Side-chain replacements in a minibinder for an S4 RNA-binding domain

The target is the S4 RNA-binding domain of tyrosine--tRNA ligase from Mycoplasma mycoides subsp. mycoides SC.

Target sequence: TKVIDALIEVKAASSKREAREFLTNKAIMINNQIIEDENTLISSFDLIQNKYLLVKKGKKKYFVILIK

Starting binder sequence: SQLLEAVENNGDEEDEDEDLSDQERATNLMAIAISRHYIRELGKGITYYEIARGINSLAKKYPGIKDKMLKYFKDNMSEKQYEEVKKLVKLLQ

Computed backbone of the complex, before any changes:
């Protein structure tokens, strides 16, 4: 699963266009890394407890995503 | 395909009244999300031992998360369940 698709699924972005805009604007951080490449895979990150991913959107918004 | 489920911190946004650090915001959300998931998994066979191990592992990386998770459990499970988790967290620290 690509980061761009995960953002849409969890409703952090309403469309691929909006998700790309967030990435281009450096608004998305995962594991203290700014994510700019829309082709980045969720599987490329170490997951918390092998199940959870912490995503920061902007300054104060966080999402904890459960990966099955 | 993977099932994606998310918990976000903006449902009841009081951040302007409290100047929490980024780390505190992340820890607060993780404590809620992971504790809620653990409680759901109790009905599906996860053991108190596994939960306690998970909590102690998280506490090594995220300062303050253990107390926040135990508070969530105290408020969201039976007293007997909570005391068992609390006992195991102490034993396995």
């Amino acid at each position: 699963t690509k980061v761009i698709d995960a953002l849409i699924e969890v409703k952090a972005a309403s469309s691929k266009r909006e998700a790309r805009e967030f990435l281009t604007n450096k608004a998305i951080m995962i594991n203290n890394q700014i994510i700019e490449d829309e082709n980045t895979l969720i599987s490329s990150f170490d997951l918390i407890q092998n199940k959870y991913l912490l995503v920061k959107k902007g300054k104060k918004k966080y999402f904890v995503i459960l990966i099955k | 395909s993977q099932l994606l489920e998310a918990v976000e911190n903006n449902g009841d946004e009081e951040d302007e009244d409290e100047d929490l650090s980024d780390q505190e915001r992340a820890t607060n959300l993780m404590a809620i999300a992971i504790s809620r998931h653990y409680i759901r998994e109790l009905g599906k066979g996860i053991t108190y031992y596994e939960i306690a191990r998970g909590i102690n592992s998280l506490a090594k990386k995220y300062p303050g998360i253990k107390d926040k998770m135990l508070k969530y459990f105290k408020d969201n499970m039976s007293e007997k369940q909570y005391e068992e988790v609390k006992k195991l967290v102490k034993l396995l620290q």

Every structure and outcome described here comes from computational prediction, not from measurement.

1. The mutant N10E+E79K is about level with the starting design by the score. Binder Asn10, in a loop, only grazes target Lys61, and Glu10 finds no lasting partner despite its complementary charge. Binder position 79, in the fourth helix, makes no persistent contact as either glutamate or lysine. The starting sequence remains the working design.

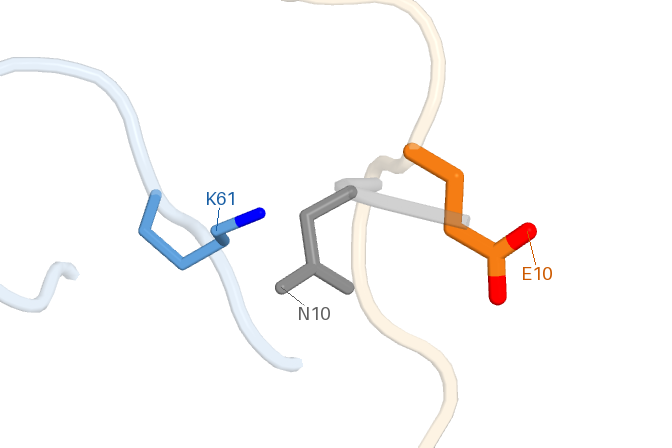
N10E is shown near target Lys61, with the old side chain in gray, the new one in orange and the target residue in blue. The close-ups each come from a single predicted structure, whose polar contacts are dashed; the text follows the consensus of the predictions, so the two can differ.

2. E8Q+N9T is inferior to the working design by the score. At position 8 of the binder's strand, glutamine rests against target Phe63 just as glutamate does. The larger change is in the adjoining loop, where binder Asn9 hydrogen-bonds to the backbone of target Lys60 and Tyr62 and lies against Lys61. Thr9 keeps none of this. Its shorter, branched side chain probably cannot reach the same backbone groups, although the two replacements are not tested separately.

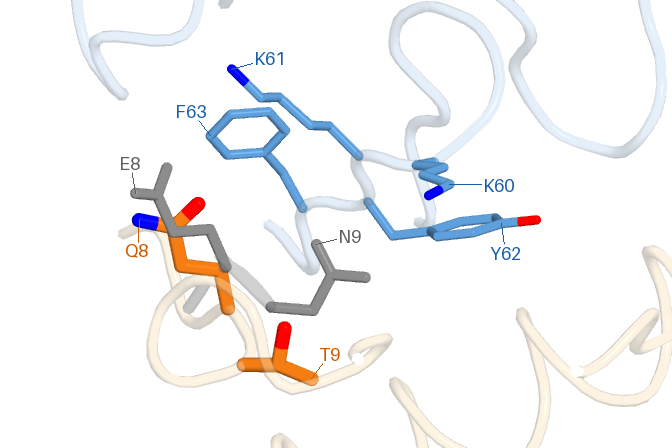
E8Q+N9T is shown with target Lys60, Lys61, Tyr62 and Phe63.

3. With E5L+V7Y, the binder is inferior by the score. Binder Glu5 and Val7 pair through their backbones with target Leu66 and Val64, as neighboring strands do in a sheet. Tyr7 keeps its pairing and adds packing against target Val64, but Leu5 gives up its backbone bond and meets target Val10 and Phe63 instead. Contacts at the binder's amino terminus also rearrange, suggesting that the new hydrophobic packing comes at the expense of the strand's alignment.

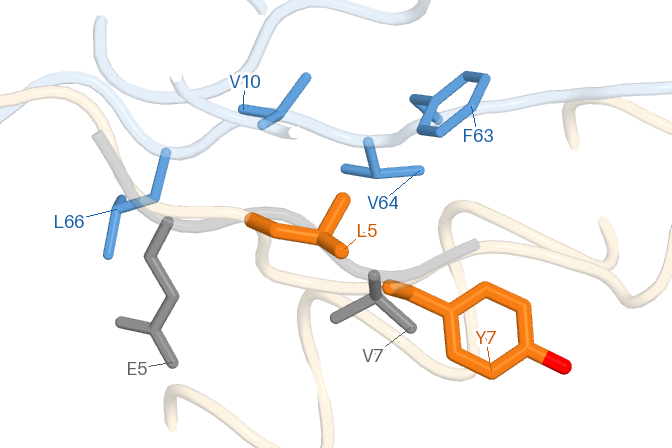
E5L+V7Y appears beside target Val10, Phe63, Val64 and Leu66.

4. D22A+R40F proves far inferior by the score. Asp22, in the binder's first helix, forms a salt bridge with target Lys56 and a hydrogen bond from its backbone to target Tyr62. Ala22 retains only a faint touch on that tyrosine, and binder Asn9 loses hydrogen bonds to the target backbone as well. Farther along the helix, Arg40 brushes target Leu66, whereas Phe40 has no stable contact. Removal of the aspartate's charge is the likelier cause, but the pair does not isolate it.

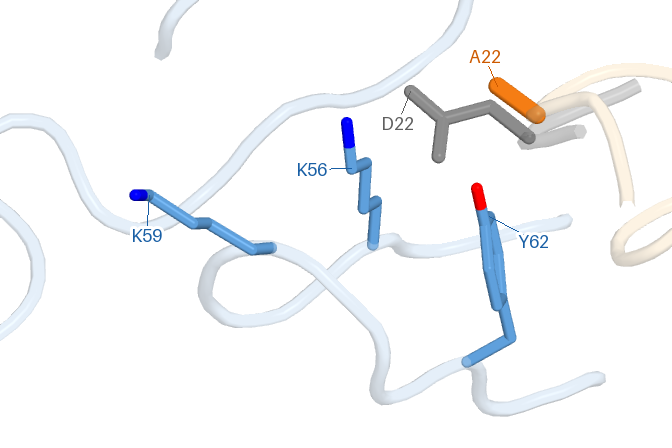
D22A is drawn with target Lys56, Lys59 and Tyr62.

5. By the score, G54E+L58F is inferior to the working design. Both positions lie in the binder's second helix and originally contact target Gln49. Glu54 exchanges the glycine's backbone hydrogen bond for a salt bridge with target Lys51, while the larger Phe58 spreads over target Ile48, Gln49 and Tyr52. Elsewhere, however, binder Glu5 and Val7 lose their backbone pairing with the target. The local gains apparently do not make up for a disturbed strand.

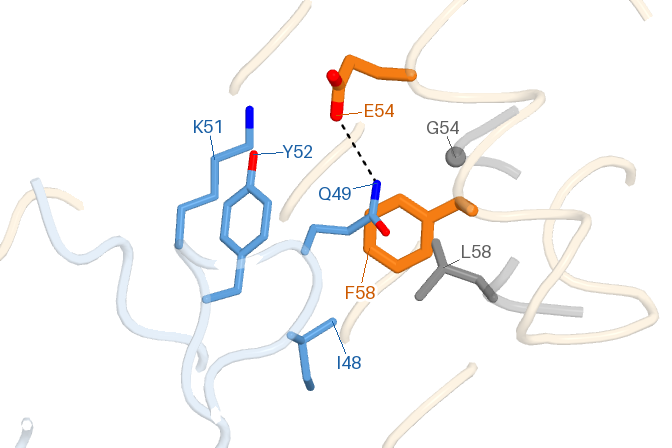
G54E+L58F is shown with target Ile48, Gln49, Lys51 and Tyr52.

6. The mutant V7Y+R25D comes out inferior by the score. Binder Tyr7 preserves the backbone bond to target Val64. In the first helix, binder Arg25 lies against target Lys60 and Tyr62, which brings like charges close together. Asp25 removes that repulsion but touches only the tyrosine. The reach of arginine may be worth more than its charge costs, though Tyr7 could equally be responsible.

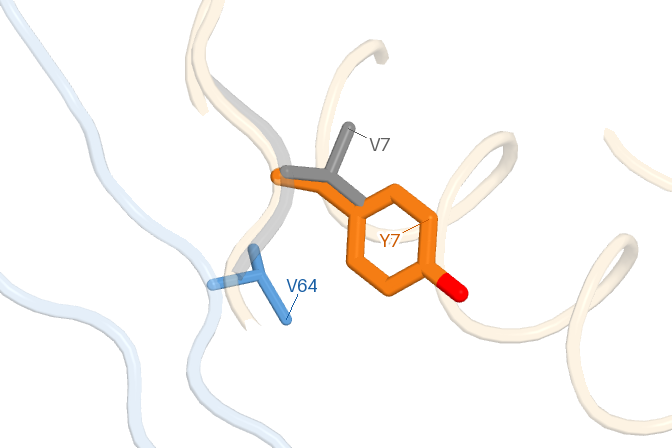
V7Y is shown next to target Val64.

7. A6D+R25K gives a binder that is inferior by the score. On the binder's strand, Ala6 sits against target Val10, whereas Asp6 contacts target Phe63 and forms a salt bridge with Lys61. Binder Lys25 keeps the arginine's contact with target Tyr62 but not with Lys60. The binder shifts on the target, and its Glu5 now pairs with target Val64. One reading is that a carboxylate suits the nonpolar site poorly and draws the strand into another register.

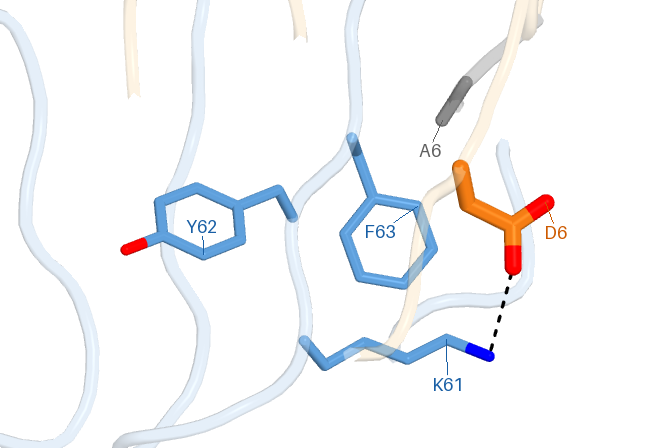
A6D is shown with target Lys61, Tyr62 and Phe63, with the old binder superimposed on the new pose.

8. The single replacement L3F is superior by the score. Near the start of the binder's strand, Leu3 leans on target Lys68. Phe3 instead settles against target Ala6, Glu9, Ile65 and Ile67, where a helix meets a strand, and binder Glu5 gains packing against target Leu66. The ring probably helps by covering this largely nonpolar patch. This mutant becomes the working design.

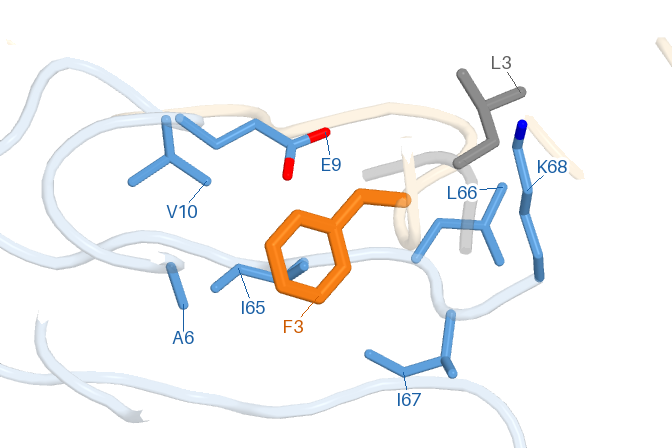
L3F appears among target Ala6, Glu9, Val10, Ile65, Leu66, Ile67 and Lys68.

9. A6V leaves the binder essentially unchanged by the score. Binder Val6 keeps the alanine's contact with target Val10 and also touches target Ile65. This strand position seems to accept a slightly larger nonpolar group without rewarding it, and the working design retains alanine.

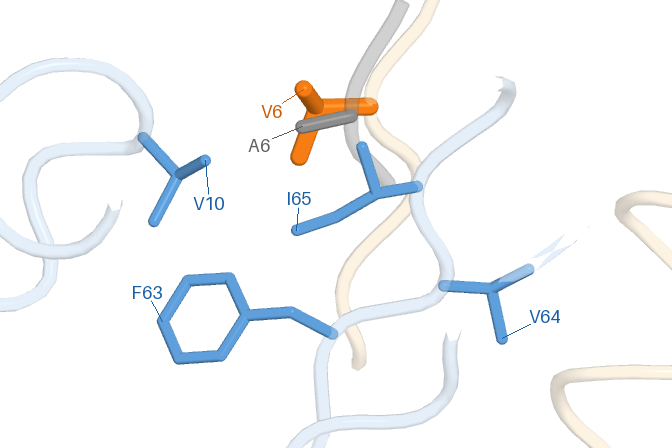
A6V is drawn with target Val10, Phe63, Val64 and Ile65.

10. The single replacement N9L is far inferior by the score. Binder Asn9 ties its loop to the backbone of target Lys60 and Tyr62, while Leu9 merely skims those residues and Lys61. Binder Asp22 and Ala26 also lose contacts with target Tyr62. Leucine is close to asparagine in size, but its side chain cannot form hydrogen bonds. The amide therefore appears to be what matters, which also fits the loss of contacts with threonine.

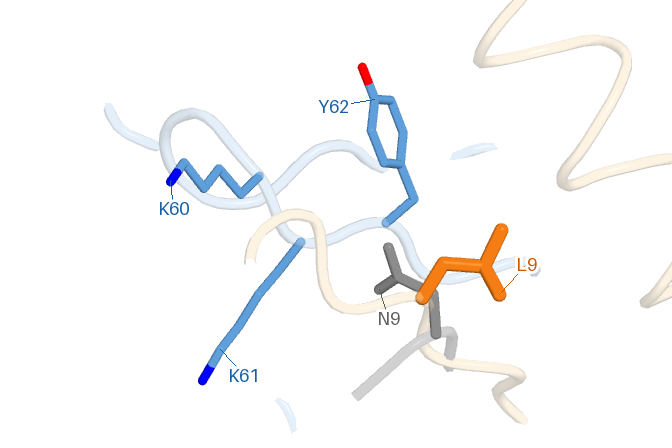
N9L is shown beside target Lys60, Lys61 and Tyr62.

11. By the score, M30L+H37D is superior to the working design. Both replacements are in the binder's first helix. Met30 contacts target Leu54, and Leu30 extends that packing to target Ile48 and Val64. Asp37 preserves the histidine's hydrogen bond to target Tyr52 and its packing against Tyr52 and Leu66, while turning a simple contact with target Lys51 into a salt bridge. Binder Glu41 now pairs with the same lysine. Fuller hydrophobic packing and better charge matching may both contribute, and both replacements are carried forward.

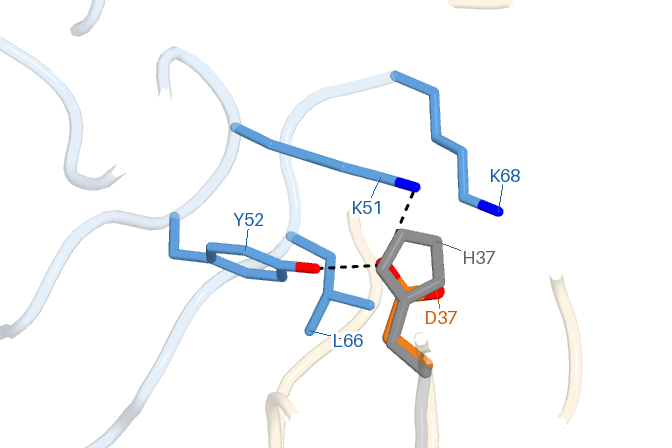
H37D is shown with target Lys51, Tyr52, Leu66 and Lys68.

12. S1E+L30V is inferior by the score. The binder's first residue has no settled contact as either serine or glutamate. At binder position 30, valine still touches target Leu54 but loses the leucine's contacts with Ile48 and Val64, and binder Ala26 parts from target Leu54. Valine is plausibly too short to span this hydrophobic surface, although an effect of Glu1 cannot be excluded.

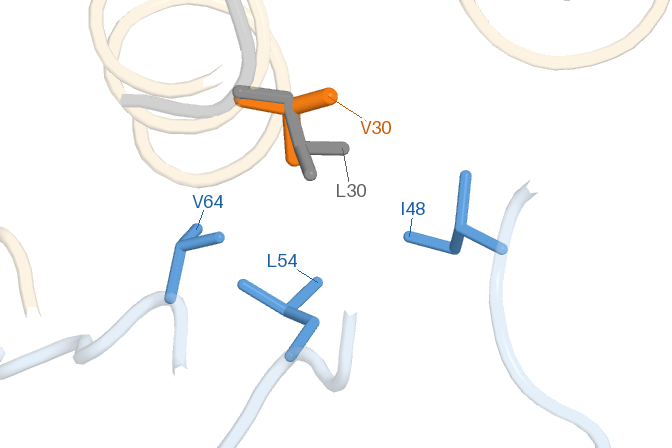
L30V appears with target Ile48, Leu54 and Val64.

13. The combination S1E+R40W turns out inferior by the score. Binder position 1 again stays free of lasting contacts. Replacing binder Arg40 removes a positive charge from the vicinity of target Lys68, but Trp40 gains no partner. Along the binder's strand, Glu5, Ala6 and Glu8 lose packing against target Leu66, Ile65 and Lys61, respectively. The contacts at the replaced positions do not explain these losses or the outcome.

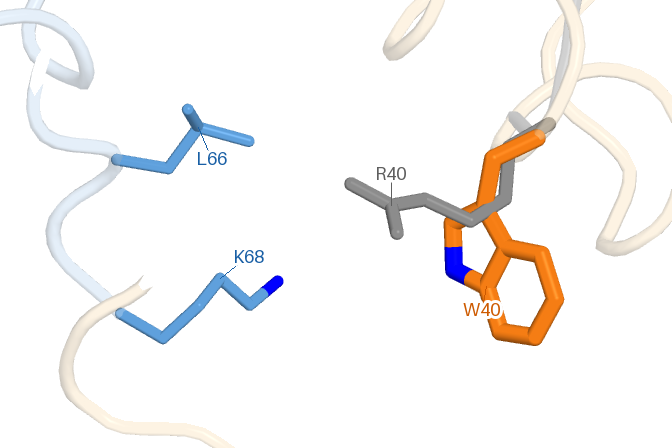
R40W is drawn near target Leu66 and Lys68.

14. With F3I+V7F, the binder is superior by the score. In the working design as it now stands, Phe3 only grazes target Glu9, whereas Ile3 nestles against target Ala6, Glu9, Val10 and Ile65. Binder Phe7 keeps the valine's backbone bond to target Val64 and adds contact with Leu66. Binder Leu4 leaves the target helix to pair with the backbone of target Leu66, binder Gln2 pairs with target Lys68, and the backbone of binder Ser1 hydrogen-bonds to target Thr1. Isoleucine favors extended conformations and may support this longer pairing, but neither replacement can be credited alone. Both enter the working design.

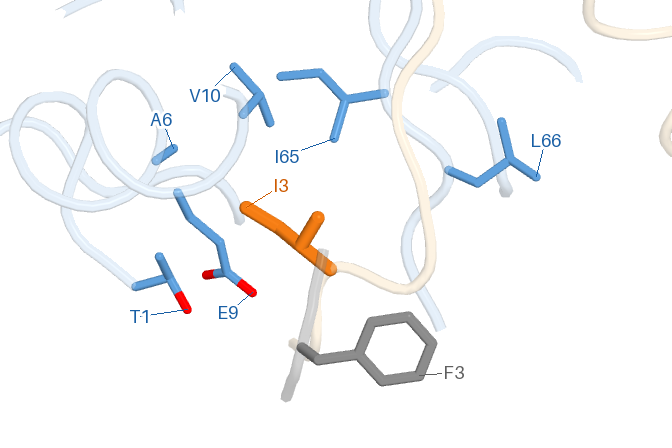
F3I is shown among target Thr1, Ala6, Glu9, Val10, Ile65 and Leu66.

15. D37Y yields a mutant that is inferior by the score. Binder Tyr37 lies against target Lys51, Tyr52 and Leu66, but lacks the aspartate's salt bridge to Lys51 and hydrogen bond to Tyr52. The bridge from binder Glu41 to that lysine disappears too. Together with the earlier histidine, this suggests that the site prefers a compact acid to an aromatic ring.

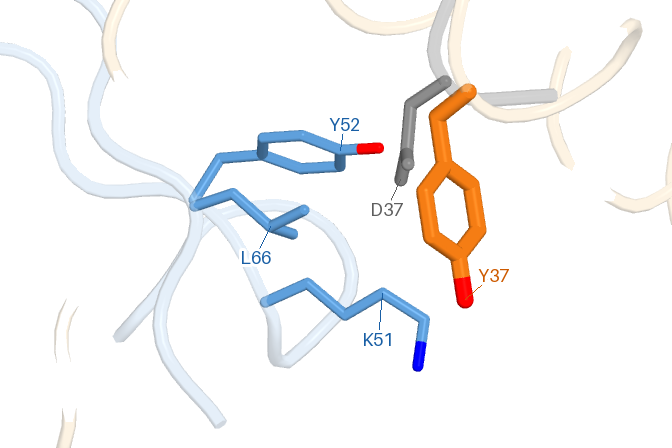
D37Y appears beside target Lys51, Tyr52 and Leu66.

16. By the score, L4M is on a par with the working design. Like leucine, methionine at this binder strand position pairs with the backbone of target Leu66 and rests against Leu66 and Lys68. The two similarly sized nonpolar side chains seem interchangeable here, and Leu4 stays.

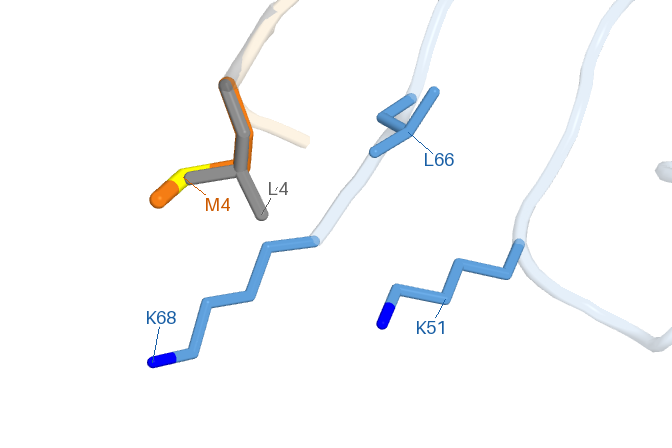
L4M is drawn with target Lys51, Leu66 and Lys68.

17. The mutant L4I+L29Q is inferior by the score. Binder Ile4 maintains the leucine's contacts and adds target Ile67. In the first helix, binder Leu29 covers target Tyr62, Phe63 and Val64, while Gln29 no longer meets Phe63. Binder Ile3 also loses target Val10, and binder Glu8 loses its salt bridge with target Lys61. A polar amide on this hydrophobic surface is a plausible cause, though Ile4 may share responsibility.

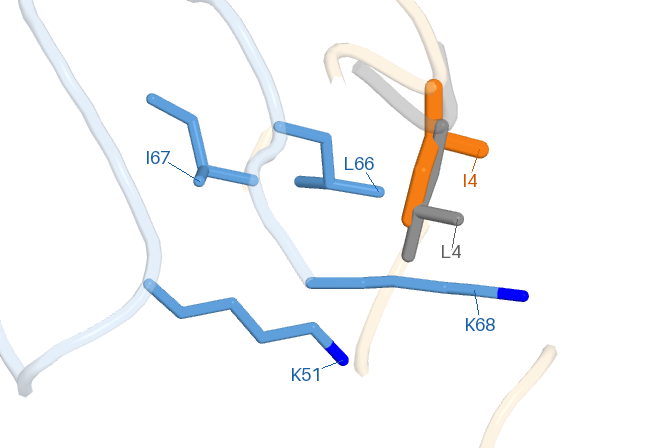
L4I is shown with target Lys51, Leu66, Ile67 and Lys68.

The best design overall is mutant 14, which differs from the start by L3I+V7F+M30L+H37D. It is far superior to the starting design by the score, and its interface is predicted with confidence.

Final binder sequence: SQILEAFENNGDEEDEDEDLSDQERATNLLAIAISRDYIRELGKGITYYEIARGINSLAKKYPGIKDKMLKYFKDNMSEKQYEEVKKLVKLLQ

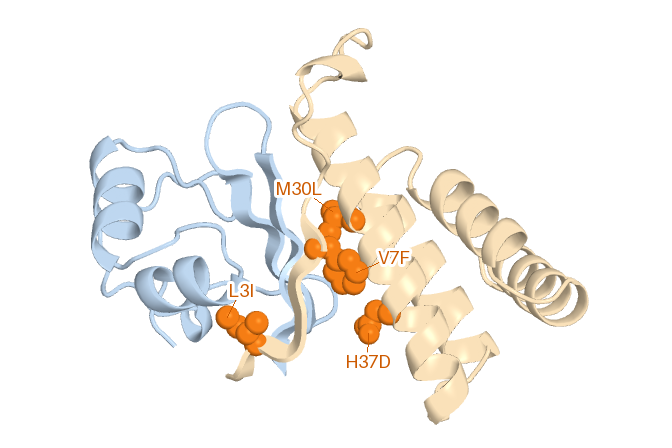
The whole final complex is shown with the target in pale blue, the binder in pale orange and the side chains that differ from the start as orange spheres.

The predictions favor a binder that lays a strand along target Val64 to Lys68, pairing through the backbone at binder positions 2, 4, 5 and 7. On that strand they favor a hydrophobic residue such as isoleucine at position 3, leucine or methionine at 4, and alanine or valine at 6. Phenylalanine at 7 is supported only in combination with Ile3. Just beyond the strand, asparagine at binder position 9 is the clearest preference, probably because its amide engages the target backbone.

On the binder's first helix, the predictions favor a nonpolar center flanked by acids: leucines at 29 and 30 over target Ile48, Leu54 and Tyr62 to Val64, with binder Asp22 facing target Lys56 and binder Asp37 and Glu41 facing target Lys51. Single replacements argue against leucine at binder position 9 and tyrosine at 37. Paired replacements caution, less decisively, against removing the acid at 22, placing a charge at 6, making 29 polar or shortening 30. New side-chain contacts that come at the cost of strand pairing are also expected to weaken binding.